Nanobody design against a DUF721 domain-containing protein from Cytophagales

Target sequence: MAGYNKKGSKRNAGISTLKDSIQEMFKEFKLDAKYKETELIKSWPELMGPMIAKRTTKVFIKDKKMFVKLNSAPLKRELSMSRSKILALFHQKFGEILIEDIVFL

Starting nanobody: QVQLAESGGGLVQPGGSLRLSCSASGGTDFISAMGWYRQAPGKQRELVASINLIVGRLTNYADSVKGRFTISRDNVEKRVYLEMNNLKPEDTAVYYCNAERLGTDYWGQGTQVTVSS

The predicted pose of the binder on its target:
Amino acid sequence: MAGYNKKGSKRNAGISTLKDSIQEMFKEFKLDAKYKETELIKSWPELMGPMIAKRTTKVFIKDKKMFVKLNSAPLKRELSMSRSKILALFHQKFGEILIEDIVFL
Amino acid sequence: QVQLAESGGGLVQPGGSLRLSCSASGGTDFISAMGWYRQAPGKQRELVASINLIVGRLTNYADSVKGRFTISRDNVEKRVYLEMNNLKPEDTAVYYCNAERLGTDYWGQGTQVTVSS
Repeated sequence: MAGYNKKGSKRNAGISTLKDSIQEMFKEFKLDAKYKETELIKSWPELMGPMIAKRTTKVFIKDKKMFVKLNSAPLKRELSMSRSKILALFHQKFGEILIEDIVFL
Repeated sequence: QVQLAESGGGLVQPGGSLRLSCSASGGTDFISAMGWYRQAPGKQRELVASINLIVGRLTNYADSVKGRFTISRDNVEKRVYLEMNNLKPEDTAVYYCNAERLGTDYWGQGTQVTVSS
């Protein structure tokens, strides 16, 4: 039985290797995104200061928005009026736009 | 990069008043808070008053100075003031201006306040 040219097998092995490489890049991208979210959340008390951090009960990221829950209605109102200034602080801190909006809950 | 210049310290009698001033220069964009700390001989530096520049009406005072000291800001310049009234001997200390920019603290050289009979 004569052997077939195994170029197809090498091409299939090459395709499998490329698929593995693409899956590893996707995994790294997901880990990088999670790392950046963690750094964003950690930065809230650092950038806003202890008085605002003390009144903050929860911070999370969803759909490139930072959600911030506050236990003070007057503070929520004041921060909402300063939303663009707060966004600028985060953009400057990270050197890139990681969040596009801040929502006060 | 942020440079802080304090003024207004001096010697006063108990019950007297002083007004401290601090101006910030050199990369003052993104300063989120300014305030005053003090350090008496043999004691640790302690917060006196701070004002959040993001929410300009949000202030914080040490319990020992509430009702006697008032921090305020100049909206046009990065400048803060500390009005100190009804001064007591225990207020004697070096007063330091502080600014927070992008999570980093900057300090002035300090100004002496002495309250003595």

The site was an almost entirely helical surface of the target. Its hydrophobic residues included Leu47, Met48, Met51, Ile52, Leu75, Leu79, Ile86 and Leu89, with polar residues such as Glu46, Glu78, Gln92 and Lys93 alongside. All structures were predicted, and the binding outcomes were computed from them rather than measured.

Numbering is sequential along each chain, not by an antibody scheme. Every replacement was made in the nanobody and compared with the parent sequence, the best design up to that round.

Round 1. Phe30Ile + Leu53Ile + Leu58Ser was predicted to be strongly deleterious and was dropped. The variant could not be placed reliably on the target. In the parent, Phe30 of CDR1 lay against target Ala88, Leu89 and Gln92, while in CDR2 Leu58 covered target Met51 and Ile52 and Leu53 grazed target Lys85. Losing the ring or putting a small polar serine over hydrophobic residues could each have weakened the packing.

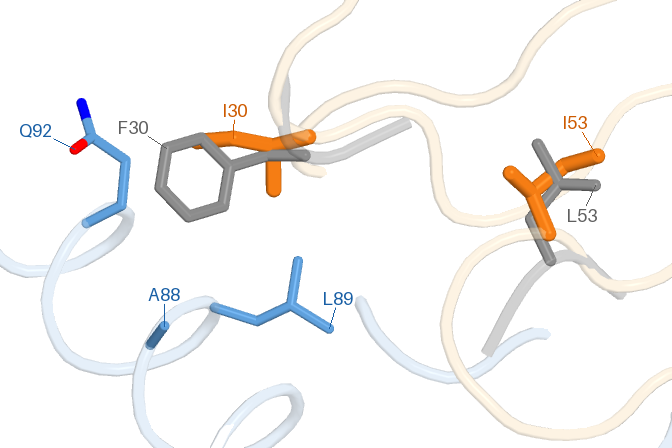
Phe30Ile and Leu53Ile overlaid on the parent pose near target Ala88, Leu89 and Gln92, with old side chains gray, new ones orange and target residues blue. Only one of the repeated predictions is pictured each time, with dashes for its possible hydrogen bonds; the discussion ignores those that don't recur across predictions.

Round 2. Phe30Leu + Ile54Asn + Val55His was expected to reduce affinity sharply, and the parent sequence stayed. No dependable complex emerged. In CDR2, Ile54 had rested on target Met48, Ile86 and Leu89, and Val55 on target Leu75, Glu78 and Leu79. Polar side chains probably suited this oily surface poorly, although the ring at 30 was also gone.

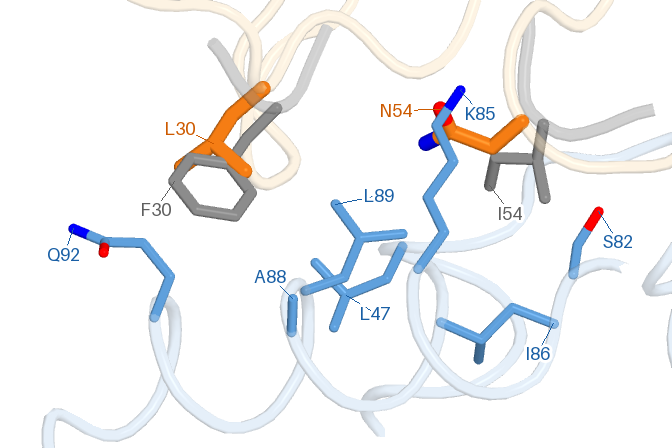
Phe30Leu and Ile54Asn overlaid on the parent pose near target Ile86, Ala88, Leu89 and Gln92.

Round 3. Phe30Asp + Arg57Tyr was expected to hurt badly and was discarded. Its binding position was uncertain. Aspartate brought a charge to the patch that Phe30 had covered, and tyrosine could not reproduce the salt bridge from Arg57 of CDR2 to target Glu78. Either change may have mattered.

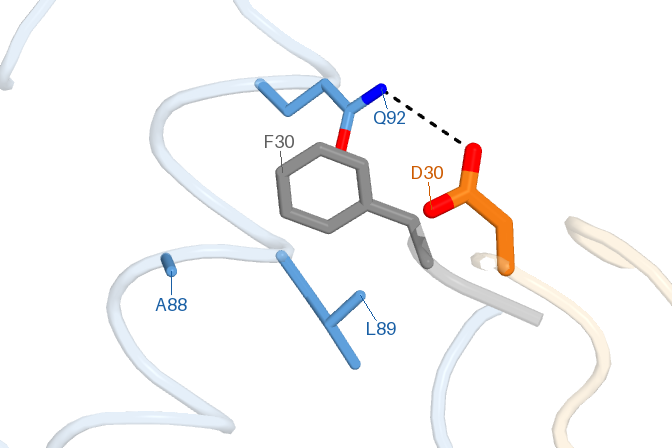
Phe30Asp beside target Ala88, Leu89 and Gln92.

Round 4. Ser32Met, in CDR1, was predicted to be deleterious and was not kept. Ser32 had hydrogen-bonded to the backbone of target Leu47, whereas the variant had no well-defined pose. A position so close to the target's main chain may have had little room for methionine.

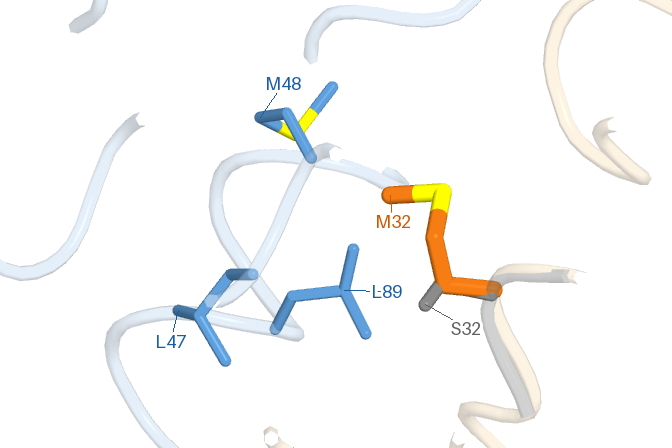
Ser32Met beside target Leu47, Met48 and Leu89.

Round 5. Phe30Tyr + Asn52Asp was expected to enhance affinity and became the parent sequence. Tyrosine preserved the ring's packing on target Ala88, Leu89 and Gln92. In CDR2, Asp52 gave up asparagine's hydrogen bond to the backbone of target Met48 and only brushed target Met51 and Ile52. Nearby, the nanobody's Ile54 gained contact with target Ile52. The contacts did not show which replacement was responsible.

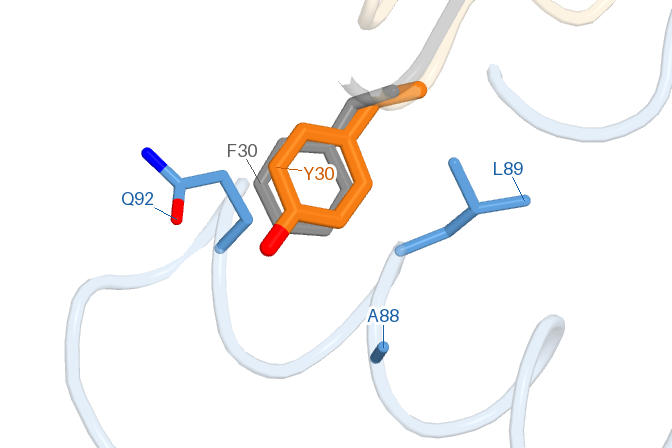
Phe30Tyr beside target Ala88, Leu89 and Gln92.

Round 6. Tyr30Lys + Arg57Tyr + Leu58Arg was predicted to be highly deleterious, so the parent stood. No convincing binding arrangement was found. Positive charges took the places of the ring at 30 and of Leu58, which had covered target Met51, Ile52 and Leu75. Such charges would be costly to bury, and the arginine paired with target Glu78 was removed as well.

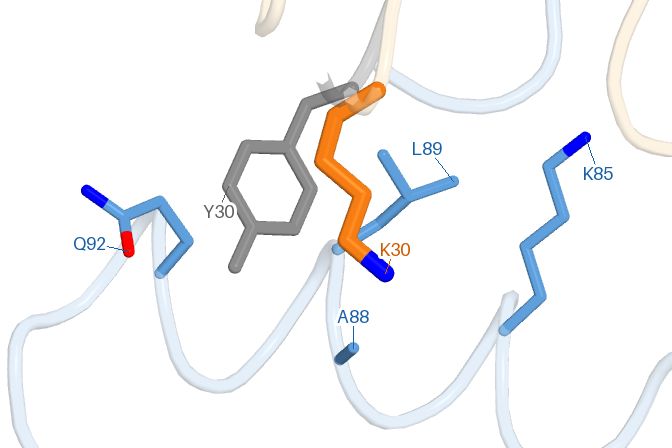
Tyr30Lys overlaid on the parent pose near target Lys85, Ala88, Leu89 and Gln92.

Round 7. Tyr30Arg + Glu100Val was expected to hurt and was set aside. Arg30 still reached target Leu89 and Gln92, hydrogen-bonding to the latter, but lost target Ala88. In CDR3, Glu100 had skimmed target Gly49 and Pro50, whereas valine skimmed target Glu46. The backbone of the nanobody's Leu102 also gained a hydrogen bond to target Lys93. These new bonds may not have repaid the loss of a flat ring.

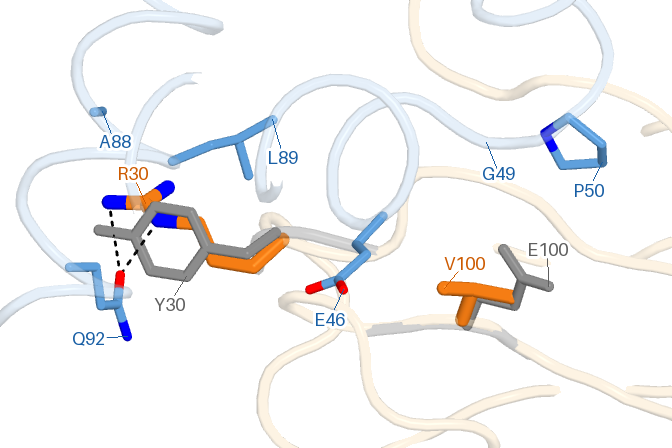
Tyr30Arg and Glu100Val with target Glu46, Gly49, Pro50, Ala88, Leu89 and Gln92.

Round 8. A large reduction in affinity was expected from Tyr30His + Ser32Phe + Leu58Val, which was dropped. The model left its placement unresolved. Phenylalanine may have crowded target Leu47, as suspected for methionine at 32. Histidine offered a smaller, more polar ring at 30, and valine had less reach toward target Met51, Ile52 and Leu75.

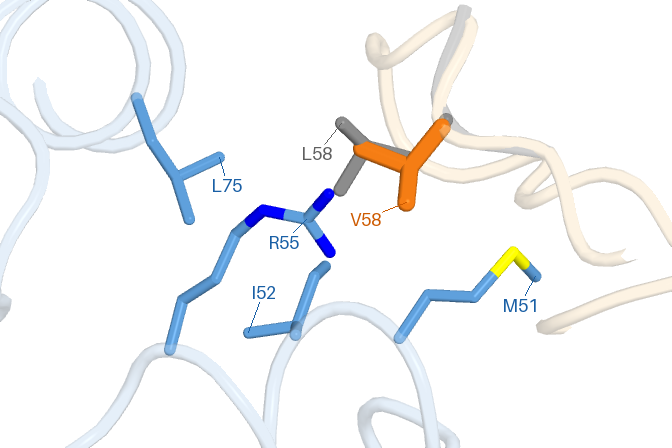
Leu58Val overlaid on the parent pose near target Met51, Ile52, Arg55 and Leu75.

Round 9. Glu100Gln was predicted to be beneficial and was carried forward. Like glutamate, glutamine made only glancing contact with target Gly49 and Pro50, but the backbone of the nanobody's Leu102 now hydrogen-bonded to target Lys93. That bond had also appeared with valine in round 7. Removing the negative charge may therefore have let CDR3 settle more favorably, perhaps by easing repulsion from target Glu46.

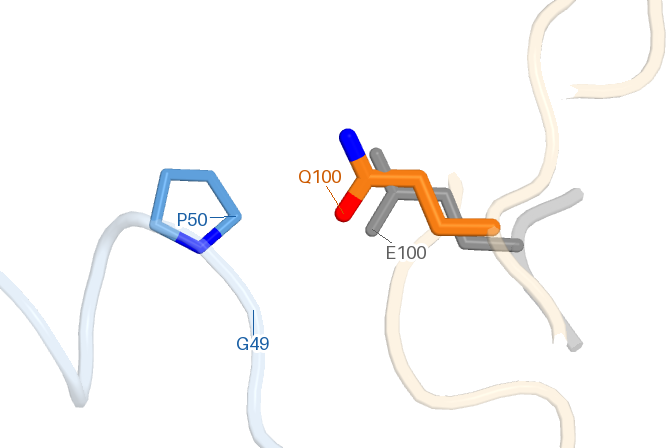
Glu100Gln beside target Gly49 and Pro50.

Round 10. Ser50Ile + Thr59Trp + Gln100Leu + Gly103Ile was expected to hurt considerably and was rejected. Where the small residues had made marginal contacts, Ile50 of CDR2 packed against target Pro50 and Met51, and Ile103 of CDR3 against target Glu46, Leu47 and Lys93. Trp59 and Leu100 remained peripheral. Meanwhile, Leu102 lost its backbone hydrogen bond to target Lys93, suggesting that the added bulk disturbed CDR3.

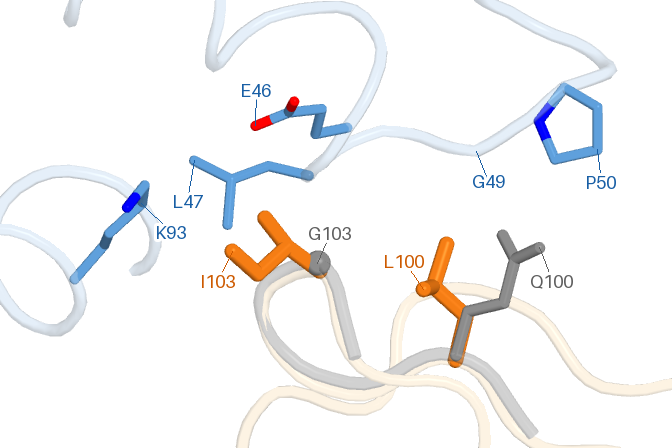
Gly103Ile and Gln100Leu with target Glu46, Leu47, Gly49, Pro50 and Lys93.

Round 11. Tyr30Phe + Asp52Arg + Arg57Pro + Gly103Ser was predicted to be severely deleterious and went no further. It lacked a trustworthy pose. Proline removed the salt bridge to target Glu78 and could have distorted CDR2, while Arg52 put a long, charged side chain near target Met51 and Ile52. The effects at 30 and 103 could not be separated from these.

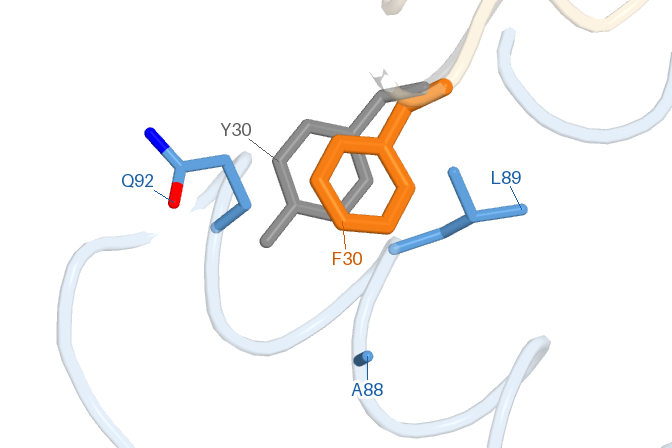
Tyr30Phe overlaid on the parent pose near target Ala88, Leu89 and Gln92.

Round 12. Tyr30Arg + Ser32His + Ile51Trp + Ile54Leu was expected to reduce affinity greatly, leaving the parent in place. The complex was not modelled with confidence. Ser32 had sat tightly against target Leu47 and Met48, so histidine may have been too large. Tryptophan added bulk to CDR2 where Ile51 had scarcely met target Met51. The ring at 30 was lost too, and the effect of Leu54 could not be judged.

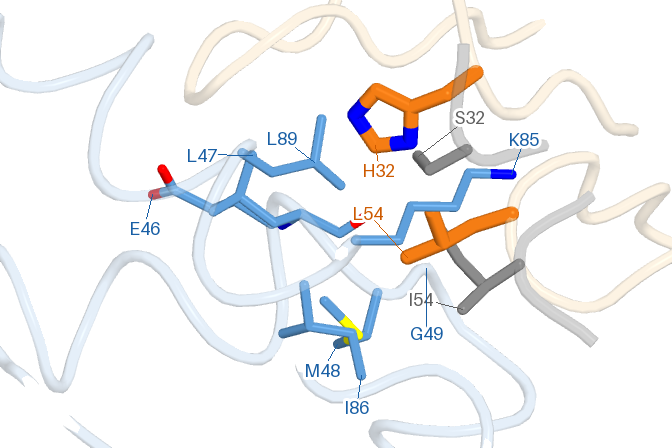
Ile54Leu and Ser32His among target Leu47, Met48, Ile86 and Leu89.

Round 13. Ile54Tyr + Val55Leu + Leu102Tyr was predicted to be strongly deleterious and was discarded. No reliable fit was obtained. All three replacements enlarged side chains that already touched the target: Ile54 at target Met48 and Ile52, Val55 at target Glu78 and Leu79, and Leu102 at target Leu47, Leu89, Gln92 and Lys93. Overcrowding was a plausible cause.

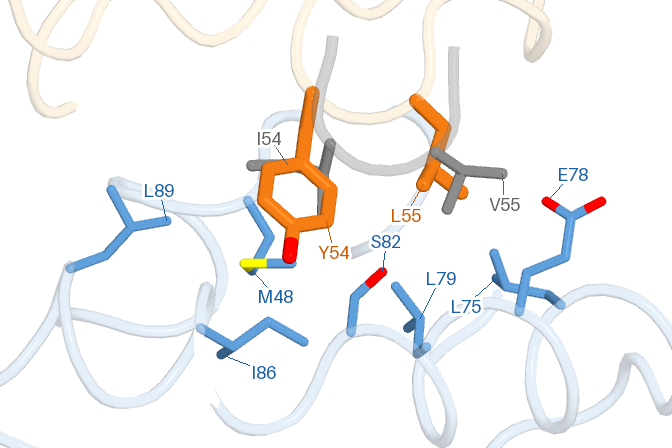
Ile54Tyr and Val55Leu among target Met48, Leu75, Glu78, Leu79, Ile86 and Leu89.

Round 14. Ser32Ala + Ala33Val + Gly56Ser + Thr59Asn was expected to help and became the parent sequence. Ala32 lost the hydrogen bond to target Leu47 and kept only light contact, so that bond was evidently dispensable here. Its neighbor Val33 began to graze target Met48 through Met51. In CDR2, Ser56 hydrogen-bonded to target Glu78 through both backbone and side chain, where glycine had made no consistent contact, while Asn59 stayed peripheral. The new bonds could explain the gain, but no replacement was tested alone.

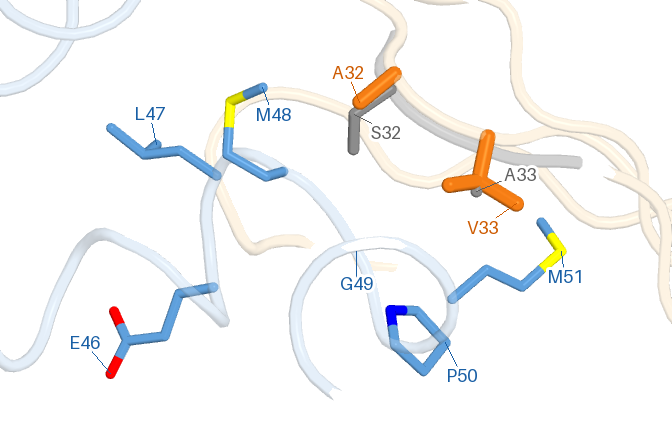
Ser32Ala and Ala33Val beside target Glu46 through Met51.

Round 15. Val55Glu + Leu102Ile + Gly103Ala was expected to hurt substantially and was not adopted. Its position on the target remained doubtful. Glutamate placed a negative charge where valine had met target Leu75, Leu79 and the like-charged Glu78. The two CDR3 replacements may also have upset Leu102's former packing and its hydrogen bond to target Lys93.

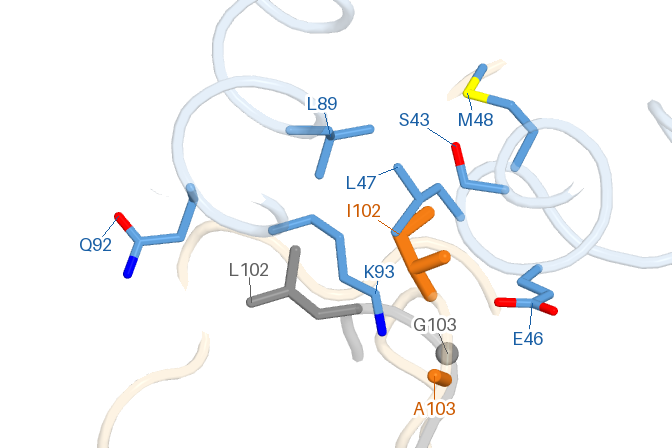
Leu102Ile and Gly103Ala overlaid on the parent pose near target Glu46, Leu47, Leu89, Gln92 and Lys93.

Round 16. Tyr30Phe + Ile54Leu was predicted to be highly deleterious and was dropped. The variant had no credible pose, although it merely removed a hydroxyl near target Ala88, Leu89 and Gln92 and moved a branch point beside target Met48 and Ile52. The contacts did not explain so large an effect.

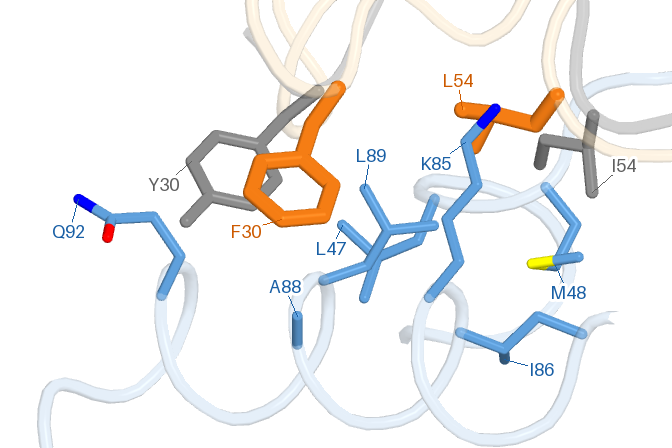
Tyr30Phe and Ile54Leu overlaid on the parent pose near target Met48, Ile86, Ala88, Leu89 and Gln92.

Round 17. Ile51Thr + Ile54Leu + Asn59Thr was expected to enhance affinity and was carried forward. Both threonines, like their predecessors, only brushed target Met51. Leu54 rested on target Leu89 instead of Met48 and Ile52. The nanobody's Val55 left target Leu75 and Glu78 for Met48, Ser82 and Ile86, and its Leu53 lost a backbone hydrogen bond to target Lys85. This repacking may have seated Val55 in a more hydrophobic spot. Leu54 had also been present in rounds 12 and 16, so its value appeared to depend on the surrounding sequence.

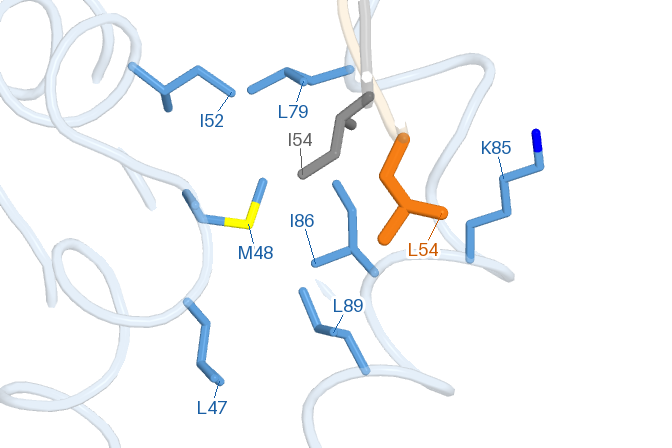
Ile54Leu among target Leu47, Met48, Ile52, Leu79, Lys85, Ile86 and Leu89.

Round 18. Thr59Leu + Leu102Tyr was predicted to be strongly deleterious, and the parent was retained. Position 59 still hardly reached target Met51. Tyr102 kept target Leu47 and Gln92 and added Leu89, but lost both the packing and the backbone hydrogen bond with target Lys93. The larger ring probably displaced this part of CDR3, though it was not tested alone.

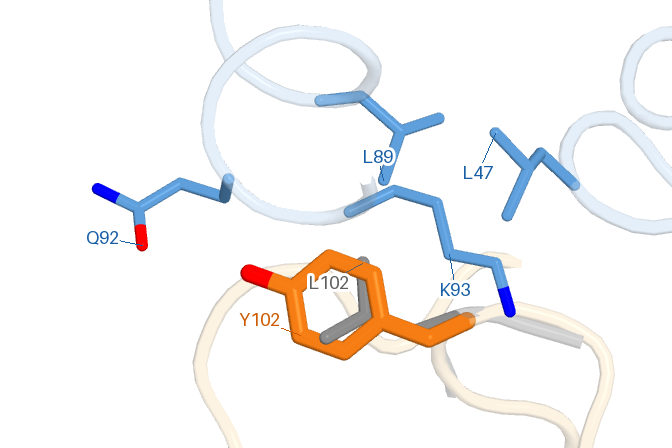
Leu102Tyr beside target Leu47, Leu89, Gln92 and Lys93.

The best design overall came from round 17. It was expected to bind far better than the starting nanobody, and its interface was modelled with confidence. It carried Phe30Tyr + Ser32Ala + Ala33Val + Ile51Thr + Asn52Asp + Ile54Leu + Gly56Ser + Glu100Gln.

Final nanobody: QVQLAESGGGLVQPGGSLRLSCSASGGTDYIAVMGWYRQAPGKQRELVASTDLLVSRLTNYADSVKGRFTISRDNVEKRVYLEMNNLKPEDTAVYYCNAQRLGTDYWGQGTQVTVSS

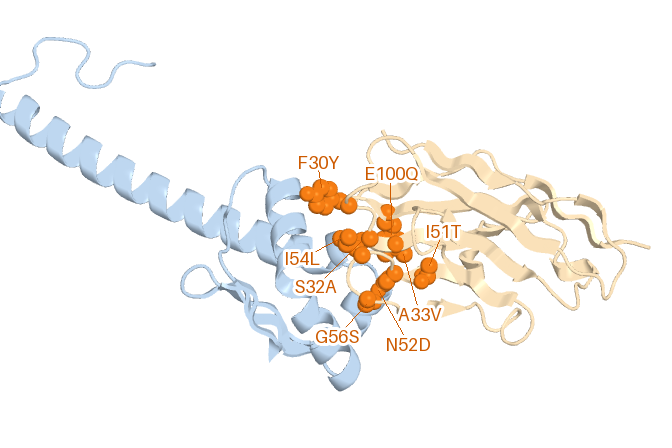
The whole final complex, with the target pale blue, the nanobody pale orange and side chains that differ from the start as orange spheres.

For this target, the predictions favored closely fitted hydrophobic contacts with a few polar ones beside them. Position 30 suited an aromatic ring, tyrosine in the best design, over target Ala88, Leu89 and Gln92. CDR2 suited medium-sized aliphatic side chains: Leu54 on target Leu89, Val55 among target Met48, Leu79, Ser82 and Ile86, and Leu58 on target Met51, Arg55 and Leu75. The nanobody's Asp52 and framework Asn60 also rested on target Met51. Ser56 and Arg57 engaged target Glu78, finally through packing and a backbone hydrogen bond, respectively. In CDR3, the predictions favored neutral glutamine at 100 and leucine at 102, packed against target Leu47, Gln92 and Lys93 with its backbone bonded to that lysine.

The predictions disfavored bulk at 32, 102 and 103, polar or charged side chains at 54, 55 and 58, and loss of the ring at 30 or the arginine at 57. Most of these warnings came from combined replacements, so they are less certain than the two single-replacement results, which argued against methionine at 32 and for glutamine over glutamate at 100.